# Antibody Fv substitutions against an HK97 gp10 family phage protein

Target, an HK97 gp10 family phage protein from Hymenobacter: MDRLEELSRGFARLHRVLKAQVEETVRENTAFLEDANTEQLSQGKDSAGQDITPEYADLTIALKQVKGQPTDRVTLRDSGDFYTSIVTKLGGNQFELVATDPKAPELLEKYGDEVLGLSEQALDEFRQDYVKDDLRQAARKTLGL

Starting Fv, numbered sequentially along each chain: VH: QVQLVQSGGGVVQPGRSLKLSCLASGYTFTKYNINWVKQRPGRGLEWIGRIEPRGGNAHYNQDFKDRFTISRDKSKNTLYLQMNSLRPEDTAVYYCARLGAVSSNDWGQGTLVTVSS VL: DIQMTQSPSTLSASVGDRVTITCKASENIDNWLSWYQQKPGKAPKLLIYGADILDTGVPSRFSGSGSGTDFTLTISSLQPDDFATYYCGQNDQYPATFGQGTKVEVK

The two are predicted to dock like this:
């Protein structure tokens, strides 16, 4: 009887505990989230997996050739300021990748909002490598298992 | 079982340096931030900073940033607090801790550092 | 920085008393507030997280409430084991910050 009561109390709490665990897991792993976004950009891809458009102008291509940067895809990398400006903004059980570079509004207007955010592949990696284990551990602790 | 085992404390003279260690076990070292917390005798808790062990990125309380450095060695599952130019007010117990909410709130046993002539 | 202010700094109480400790954050922190208990010579121990969720193994006489900027820790009937110092804290924005502590003493 006492064991059944403990289990019942654990289940009553579980929803709030798991919600808190997801929020914590995101807060603890913002570097992974931010790095995943910049990796997508370095490959010339947006969060939908599509090539970033429009293509570079001829002058831009010439400047990138002098710098030894890719010319066959749009990466939004010049000095790296845009990349380093990508931060995770948290709210409830949700997160958003935002850019704090002063040029960000213009870049998002030109190239689309989808340049910020994670692909389904990156989201699945986060869920599998970080969230799944954390939720399992939180549930076990809460239920006394 | 999660354990944070601390070492490296002691008595040192003002102006000297000391490096504290925190050995982590019982969890995936690279998934969880480790924090350093200072507690002077009879005083409250002061957060020094934390490190993200995967990438080694550290964040600091401004009061400590110039003299204290947080680092880690992933191959040894160990975190470090390097304390330079020590002053008498640095006399305290120093904790390493996971400061998460649910399954990830764990504290080391504390390391006493005494700075005196 | 988010300043955490606890009240009172010291509280004298007898076994069986209802004890209330408050914590005020200088900015809205939603429910990202934890409460810790610390006894002399020991590391702090988590009691409550998310403002009102008891950590596993914490006696049900402890409870937390509040959101935004104003938070409360309550001990419904103080026990001898509860004489200790209590801290509130937040650790989701840089820098993490703690209240100055509330010492609960024998009356």
């Amino acid at each position: 009887m006492d064991r059944l009561e403990e289990l019942s109390r654990g289940f009553a709490r579980l929803h709030r505990v798991l919600k808190a665990q997801v929020e914590e897991t995101v807060r603890e792993n913002t570097a992974f989230l931010e790095d995943a976004n910049t990796e997508q950009l370095s490959q010339g891809k947006d969060s939908a997996g599509q090539d970033i458009t429009p293509e570079y102008a001829d002058l831009t291509i010439a400047l990138k050739q002098v710098k030894g940067q890719p010319t066959d895809r749009v990466t939004l990398r010049d000095s790296g300021d845009f990349y380093t400006s990508i931060v995770t903004k948290l709210g409830g059980n949700q997160f958003e990748l935002v850019a704090t570079d002063p040029k960000a509004p213009e870049l998002l207007e030109k190239y689309g909002d989808e340049v910020l955010g994670l692909s389904e592949q990156a989201l699945d990696e986060f869920r599998q490598d970080y969230v799944k284990d954390d939720l399992r551990q939180a549930a076990r602790k809460t239920l006394g298992l | 079982q999660v354990q944070l085992v601390q070492s490296g404390g002691g008595v040192v003279q003002p102006g000297r340096s000391l490096k504290l260690s925190c050995l982590a076990s019982g969890y995936t070292f690279t998934k969880y931030n480790i924090n350093w917390v200072k507690q002077r005798p009879g005083r409250g808790l002061e957060w020094i900073g934390r490190i993200e062990p995967r990438g080694g990125n550290a964040h600091y309380n401004q009061d400590f940033k110039d003299r204290f450095t947080i680092s880690r060695d992933k191959s040894k599952n160990t975190l470090y607090l390097q304390m330079n130019s020590l002053r008498p007010e640095d006399t305290a117990v120093y904790y390493c801790a996971r400061l998460g909410a649910v399954s990830s709130n764990d504290w080391g046993q504390g390391t006493l550092v005494t700075v005196s002539s | 920085d988010i300043q955490m202010t606890q009240s009172p700094s010291t509280l004298s109480a007898s076994v069986g008393d209802r004890v209330t400790i408050t914590c005020k954050a200088s900015e809205n922190i939603d429910n990202w507030l934890s409460w810790y208990q610390q006894k002399p010579g020991k590391a702090p121990k988590l009691l409550i997280y998310g403002a009102d969720i008891l950590d596993t193994g914490v006696p049900s006489r402890f409870s937390g409430s509040g959101s935004g900027t104003d938070f409360t820790l309550t001990i419904s009937s103080l026990q001898p084991d509860d004489f200790a110092t209590y801290y509130c804290g937040q650790n989701d924005q840089y820098p993490a910050t703690f209240g100055q502590g509330t010492k609960v003493e024998v009356k």

All structures and outcomes here were computed, not measured experimentally.

## Heavy p.Tyr32Val/p.Val102Ser, light p.Tyr49Arg

Heavy Tyr32 (CDR-H1) hydrogen-bonded to target Asp134. Heavy Val102 (CDR-H3) lay against target Ala20, Gln21 and Ala138, and light framework Tyr49 against Ala20. The short version for this variant: likely far worse binding than the start, which was kept. No reliable pose emerged. Polar groups beside target Ala20 may have been costly, but no substitution could be singled out.

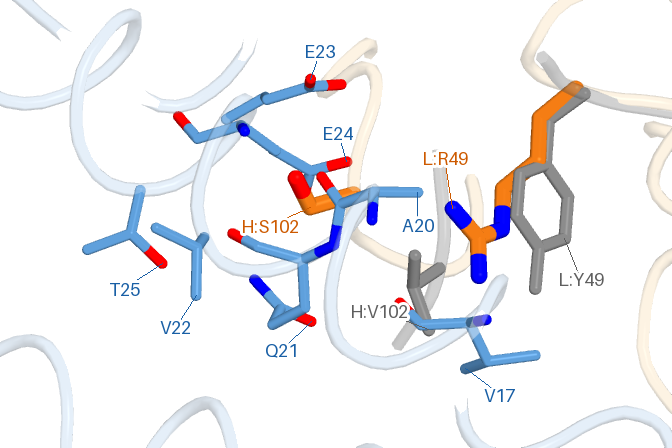
Heavy p.Val102Ser and light p.Tyr49Arg laid onto the starting pose near target Ala20, Gln21 and Glu24, with old side chains gray, new ones orange and target residues blue. In every panel, a dashed line is a polar contact in that particular model; the discussion ignores those that don't recur across predictions.

## Heavy p.Tyr32Asn

This variant replaced only the heavy-chain tyrosine bonded to target Asp134. Its predicted binding was essentially unchanged, and the start was retained. Asparagine made no stable contact, suggesting that the tyrosine's bond contributed little here.

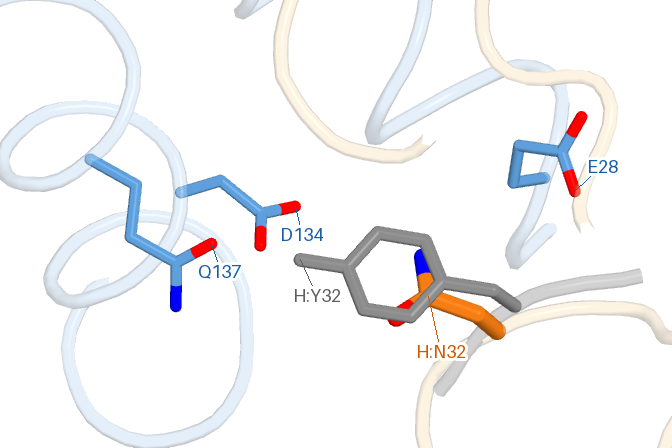
Heavy p.Tyr32Asn with target Glu28, Asp134 and Gln137.

## Heavy p.Lys31Arg

Heavy Lys31 (CDR-H1) rested on target Tyr130 and formed salt bridges with Asp133 and Asp134. In predicted binding, arginine made the binder superior, and this became the best design so far. It kept the contacts with target Tyr130 and Asp134 and added hydrogen bonds to the backbone of Asp129 and Tyr130. Its broad guanidinium group probably let it serve a carboxylate and backbone carbonyls at once.

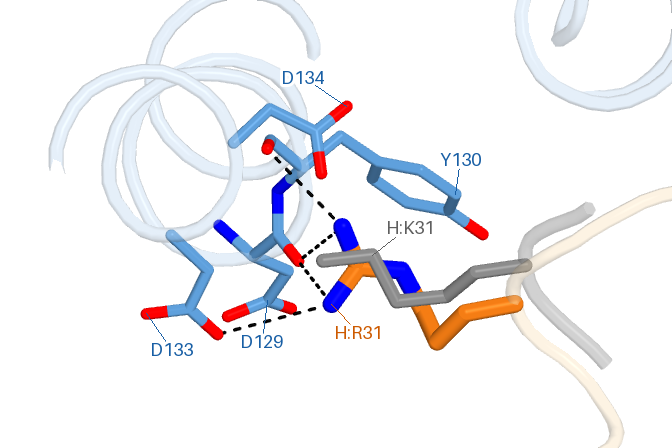
Heavy p.Lys31Arg with target Asp129, Tyr130, Asp133 and Asp134.

## Heavy p.Arg31Lys/p.Tyr32His/p.Glu52Asp

Heavy Arg31 held the contacts just described, heavy Tyr32 bonded to target Asp134 and Gln137, and heavy Glu52 (CDR-H2) grazed target Ala31. Against the best design so far, these substitutions lowered predicted affinity and were dropped. Lysine made no salt bridge this time, histidine lost the tyrosine's bonds, and aspartate remained peripheral. Losing arginine plausibly mattered, though the effects were not separated.

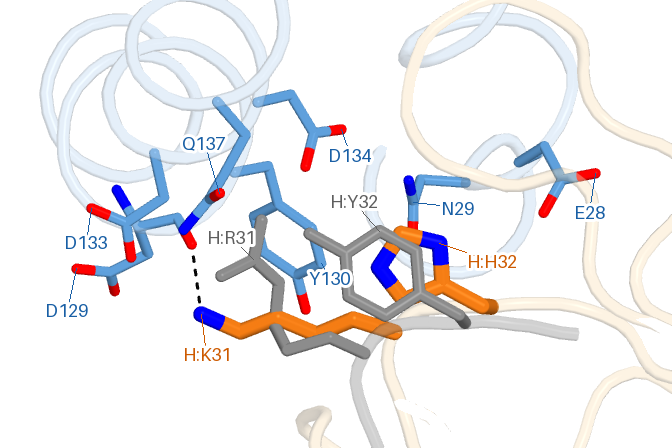
Heavy p.Arg31Lys/p.Tyr32His with target Asp129, Tyr130, Asp134 and Gln137.

## Heavy p.Arg31Asn

Heavy Arg31, linking target Asp129, Tyr130 and Asp134, was next replaced alone. Modelled binding seemed weaker than for the best design so far, so arginine stayed. Asparagine still reached the target's Asp129 backbone and Tyr130 ring, but the salt bridge vanished. A short, neutral amide apparently could not replace a long cation in this acidic patch.

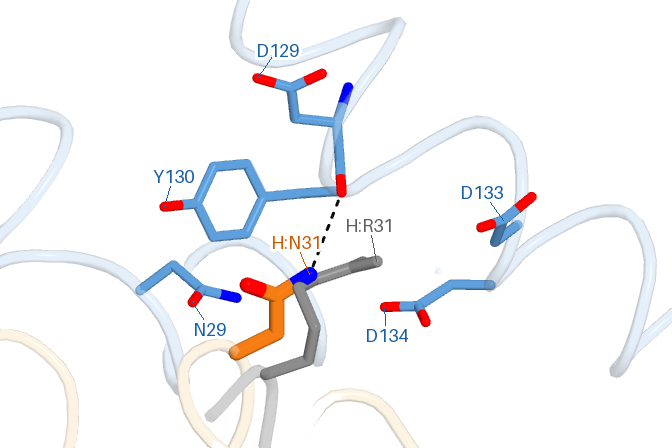
Heavy p.Arg31Asn with target Asp129, Tyr130 and Asp134.

## Heavy p.Arg31Val/p.Arg50Tyr, light p.Ile53Trp

Heavy Arg31 and heavy Arg50 (CDR-H2) paired with target Asp134 and Glu28, respectively, while light Ile53 (CDR-L2) leaned on target Arg16. The variant's predicted affinity decreased sharply, and it was discarded. It could not be placed with confidence. Removing positive charges that faced an acidic surface was a possible cause, as was the tryptophan's bulk.

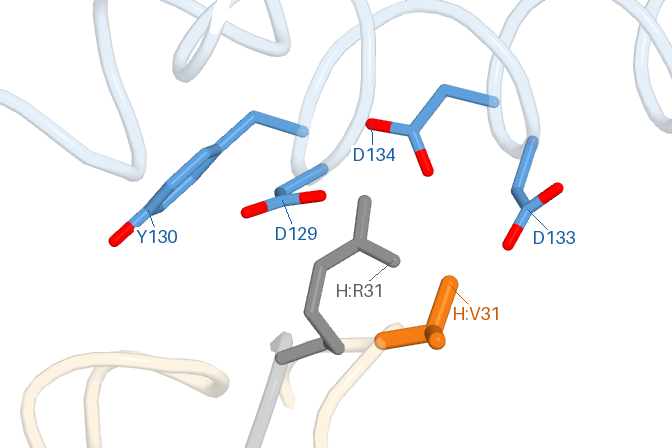
Heavy p.Arg31Val with target Asp129, Tyr130, Asp133 and Asp134.

## Light p.Tyr49Phe

Light Tyr49 only brushed target Arg13 and Val17 in the best design so far. The short version for phenylalanine: likely no change in binding, so tyrosine stayed. The new ring settled against target Ala20, and the hydroxyl appeared dispensable.

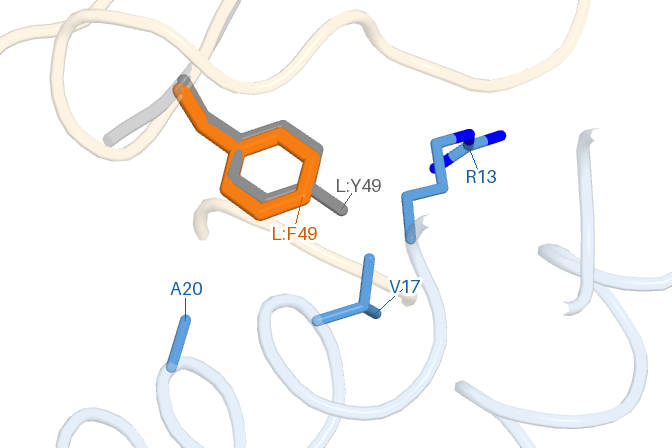
Light p.Tyr49Phe with target Arg13, Val17 and Ala20.

## Heavy p.Ser103Lys, light p.Trp32Tyr/p.Asn91Gly

Heavy Ser103 (CDR-H3) hydrogen-bonded to target Gln21 and touched Gln137 and Ala138. Light Trp32 (CDR-L1) covered target Glu23, Glu24 and Arg27, while light Asn91 (CDR-L3) skimmed Arg27 and Glu28. Predicted binding regressed from the best design so far, which stood. Lysine paired with target Asp134 and tyrosine bonded to Glu23, but the bonds to Gln21 and the tryptophan's broad packing disappeared, as did heavy Tyr32's bond to Asp134. The new polar contacts presumably failed to repay those losses.

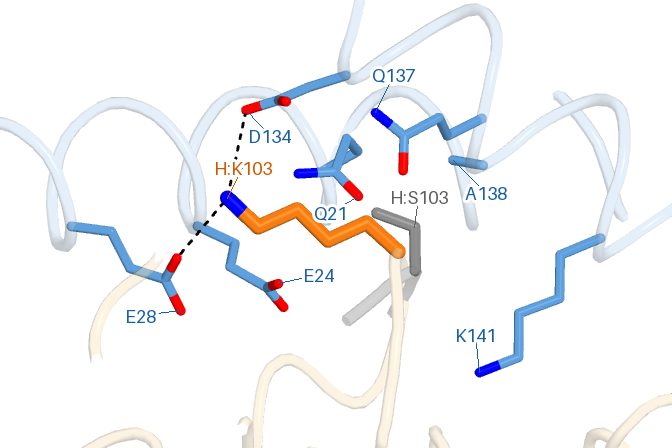
Heavy p.Ser103Lys with target Gln21, Asp134 and Gln137.

## Heavy p.Ser103Leu

The heavy-chain serine bonded to target Gln21 was now changed alone. In predicted binding, leucine left the binder on par with the best design so far and was not adopted. It nestled among target Gln21, Asp134, Gln137 and Ala138, apparently trading hydrogen bonds for packing of similar value.

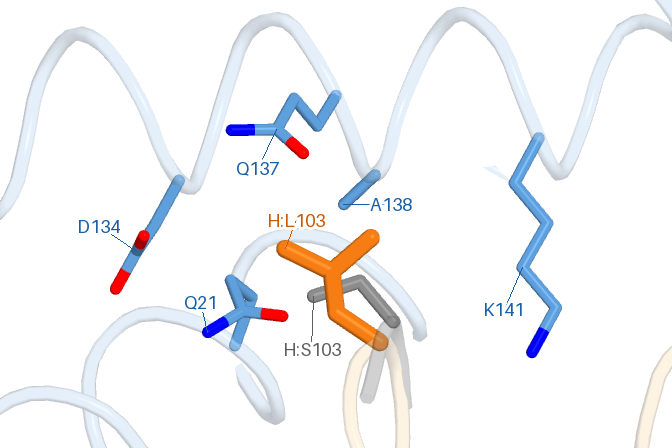
Heavy p.Ser103Leu with target Gln21, Asp134, Gln137 and Ala138.

## Heavy p.Val102Pro/p.Ser103Leu, light p.Gln93Arg

Heavy Val102 touched target Ala20 and Gln21, its backbone bonding to Glu24 and Lys141. Heavy Ser103 bonded to target Gln21, and light Gln93 (CDR-L3) had no lasting contact. Together, the substitutions raised predicted affinity over the best design so far, and all were carried forward.

Proline extended the packing to target Val17, although CDR-H3 lost its bonds to Glu24. Leucine lay against target Asp134 and Gln137, with a backbone bond to Gln21, and arginine found no steady partner. Since leucine alone had been neutral, a loop stiffened by proline was a plausible explanation, but no variant isolated it.

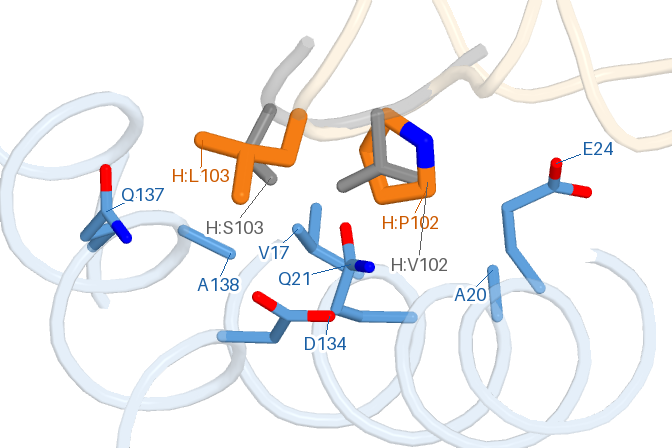
Heavy p.Val102Pro/p.Ser103Leu with target Val17, Ala20, Gln21, Asp134 and Gln137.

## Light p.Asp52Thr

Light Asp52 (CDR-L2) formed a salt bridge with target Arg16. Modelled binding with threonine seemed level with the best design so far, which was retained. Threonine hydrogen-bonded to the same arginine, suggesting that the charge was unnecessary.

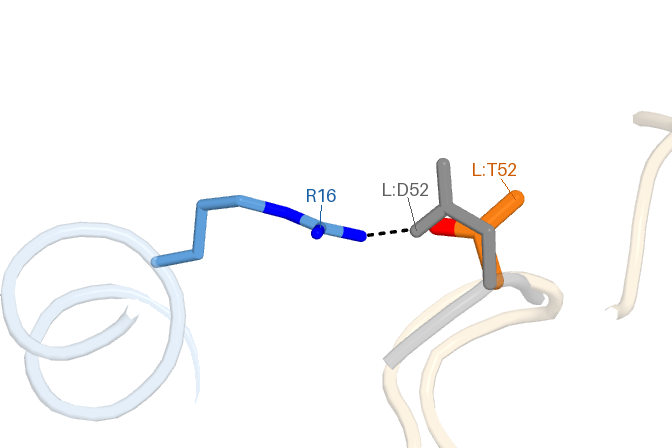
Light p.Asp52Thr with target Arg16.

## Heavy p.Arg31Leu/p.Pro102Tyr, light p.Trp32Arg

Heavy Arg31 engaged target Asn29, Tyr130 and Asp134, heavy Pro102 fitted against target Val17, Ala20 and Gln21, and light Trp32 lay on target Arg27. Predicted affinity decreased steeply, and the variant was set aside. The pose shifted, leaving leucine scarcely in contact and tyrosine against only target Ala20. The new arginine paired with target Glu23 but sat near the like charge of Arg27. Lost anchoring, excess bulk and repulsion may all have contributed.

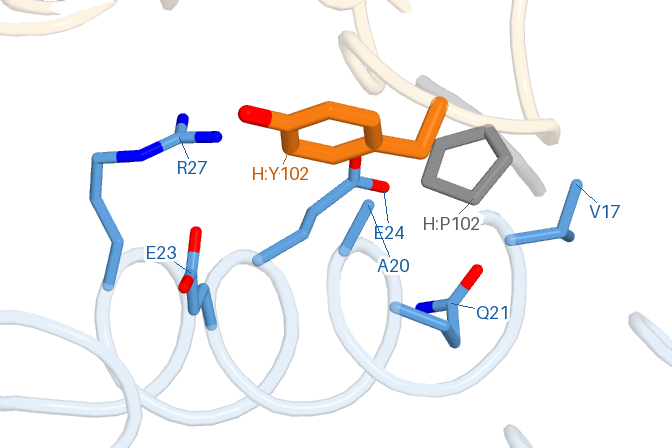
Heavy p.Pro102Tyr with target Val17, Ala20 and Gln21.

## Heavy p.Ala101Gly, light p.Asn91Tyr/p.Arg93Lys

Heavy Ala101 (CDR-H3) grazed target Glu24, light Asn91 grazed target Arg27 and Glu28, and light Arg93 had no steady partner. The short version: likely worse binding, so the best design so far stood. Tyrosine gained a backbone bond to target Arg27, while heavy Leu103 lost its bond to Gln21. Glycine may have loosened CDR-H3, but the contacts offered no clear explanation.

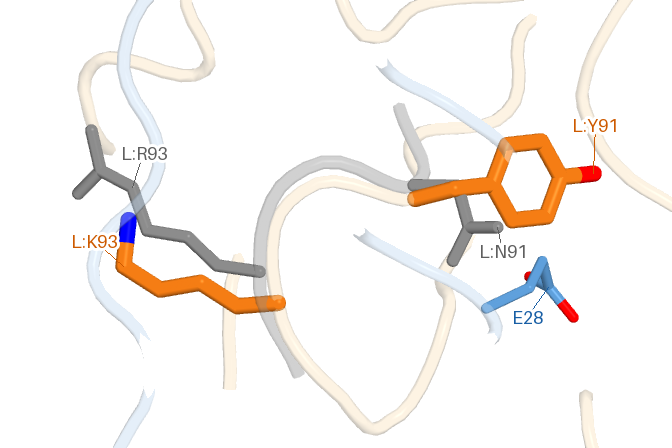
Light p.Asn91Tyr/p.Arg93Lys with target Glu28.

## Light p.Asp52Asn/p.Ile53Gly/p.Asn91Pro

Light Asp52 and Ile53 both engaged target Arg16, whereas light Asn91 was marginal. Predicted binding showed no real change from the best design so far, and the variant was not kept. None of the new residues held a contact, implying that target Arg16 contributed little.

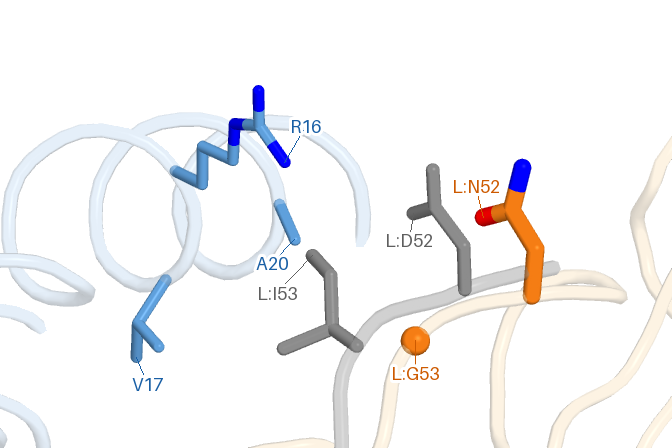
Light p.Asp52Asn/p.Ile53Gly with target Arg16, Val17 and Ala20.

## Light p.Asp55Leu

Light Asp55 (CDR-L2) formed a salt bridge with target Lys141. Leucine left predicted binding on par with the best design so far, so aspartate stayed. The bridge disappeared, while the backbone bond to target Lys141 passed from heavy Pro102 to heavy Leu103. The ion pair may have been worth little because water competes for such charges.

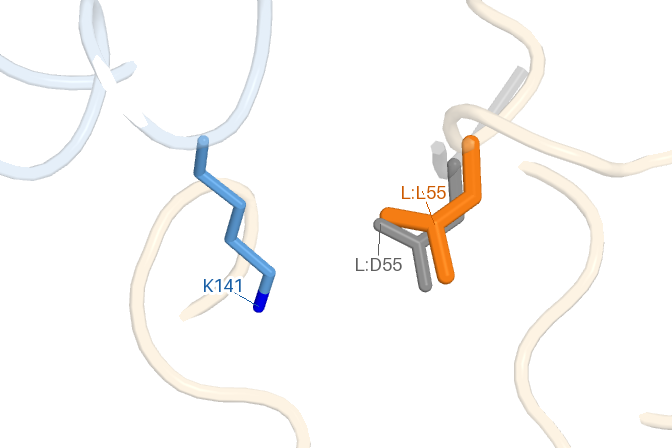
Light p.Asp55Leu with target Lys141.

## Heavy p.Gly100His

Heavy Gly100 (CDR-H3) made only glancing contact with target Glu24 and Glu28. Relative to the best design so far, histidine raised predicted affinity and was kept. It hydrogen-bonded to target Gln21 and Asp134 and rested against Glu24 and Glu28, while light Tyr94 gained a bond to Glu28. The imidazole probably filled space that glycine had left empty, linking separate helical stretches of the target.

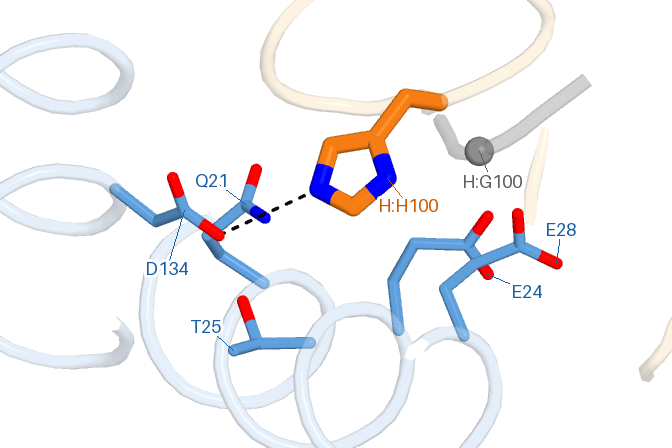
Heavy p.Gly100His with target Gln21, Glu24, Glu28 and Asp134.

## The final design and what the predictions favored

The best design overall combined heavy p.Lys31Arg/p.Gly100His/p.Val102Pro/p.Ser103Leu with light p.Gln93Arg. It was predicted to bind far better than the start, with moderate confidence in its interface.

Final sequence: VH: QVQLVQSGGGVVQPGRSLKLSCLASGYTFTRYNINWVKQRPGRGLEWIGRIEPRGGNAHYNQDFKDRFTISRDKSKNTLYLQMNSLRPEDTAVYYCARLHAPLSNDWGQGTLVTVSS VL: DIQMTQSPSTLSASVGDRVTITCKASENIDNWLSWYQQKPGKAPKLLIYGADILDTGVPSRFSGSGSGTDFTLTISSLQPDDFATYYCGQNDRYPATFGQGTKVEVK

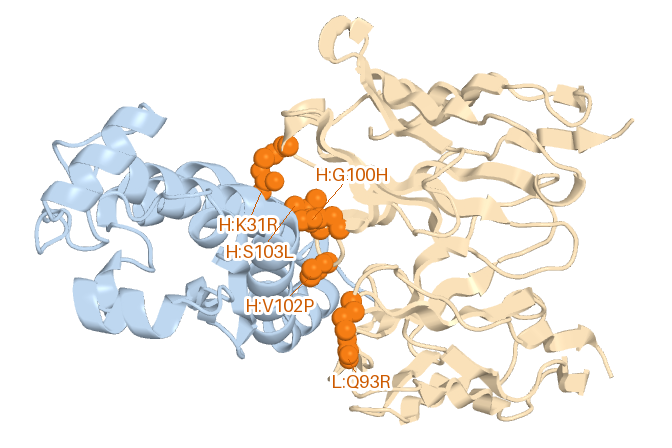
The final complex, with the target pale blue, the binder pale orange and side chains that differ from the start as orange spheres.

The predictions favored a heavy chain anchored around target Asp134. The clearest preferences, each shown by a lone substitution, were arginine at heavy 31, reaching target Tyr130 and Asp134, and histidine at heavy 100, bridging target Gln21 and Asp134. Compact, nonpolar proline at heavy 102 suited the target's Val17 and Ala20 patch, with leucine alongside at heavy 103, though their benefit appeared only in combination with light Arg93. Heavy Asn33 on target Glu28 and light Trp32 on target Arg27 supplied further polar and aromatic contacts.

Light 49 tolerated either tyrosine or phenylalanine, and light 52, 53 and 55 could give up their contacts at little predicted cost. The predictions argued against replacing heavy Arg31 with a neutral residue. More tentatively, since these changes came in groups, they disfavored serine or tyrosine at heavy 102, a positive charge at light 49, and loss of light Trp32, especially for a cation beside target Arg27.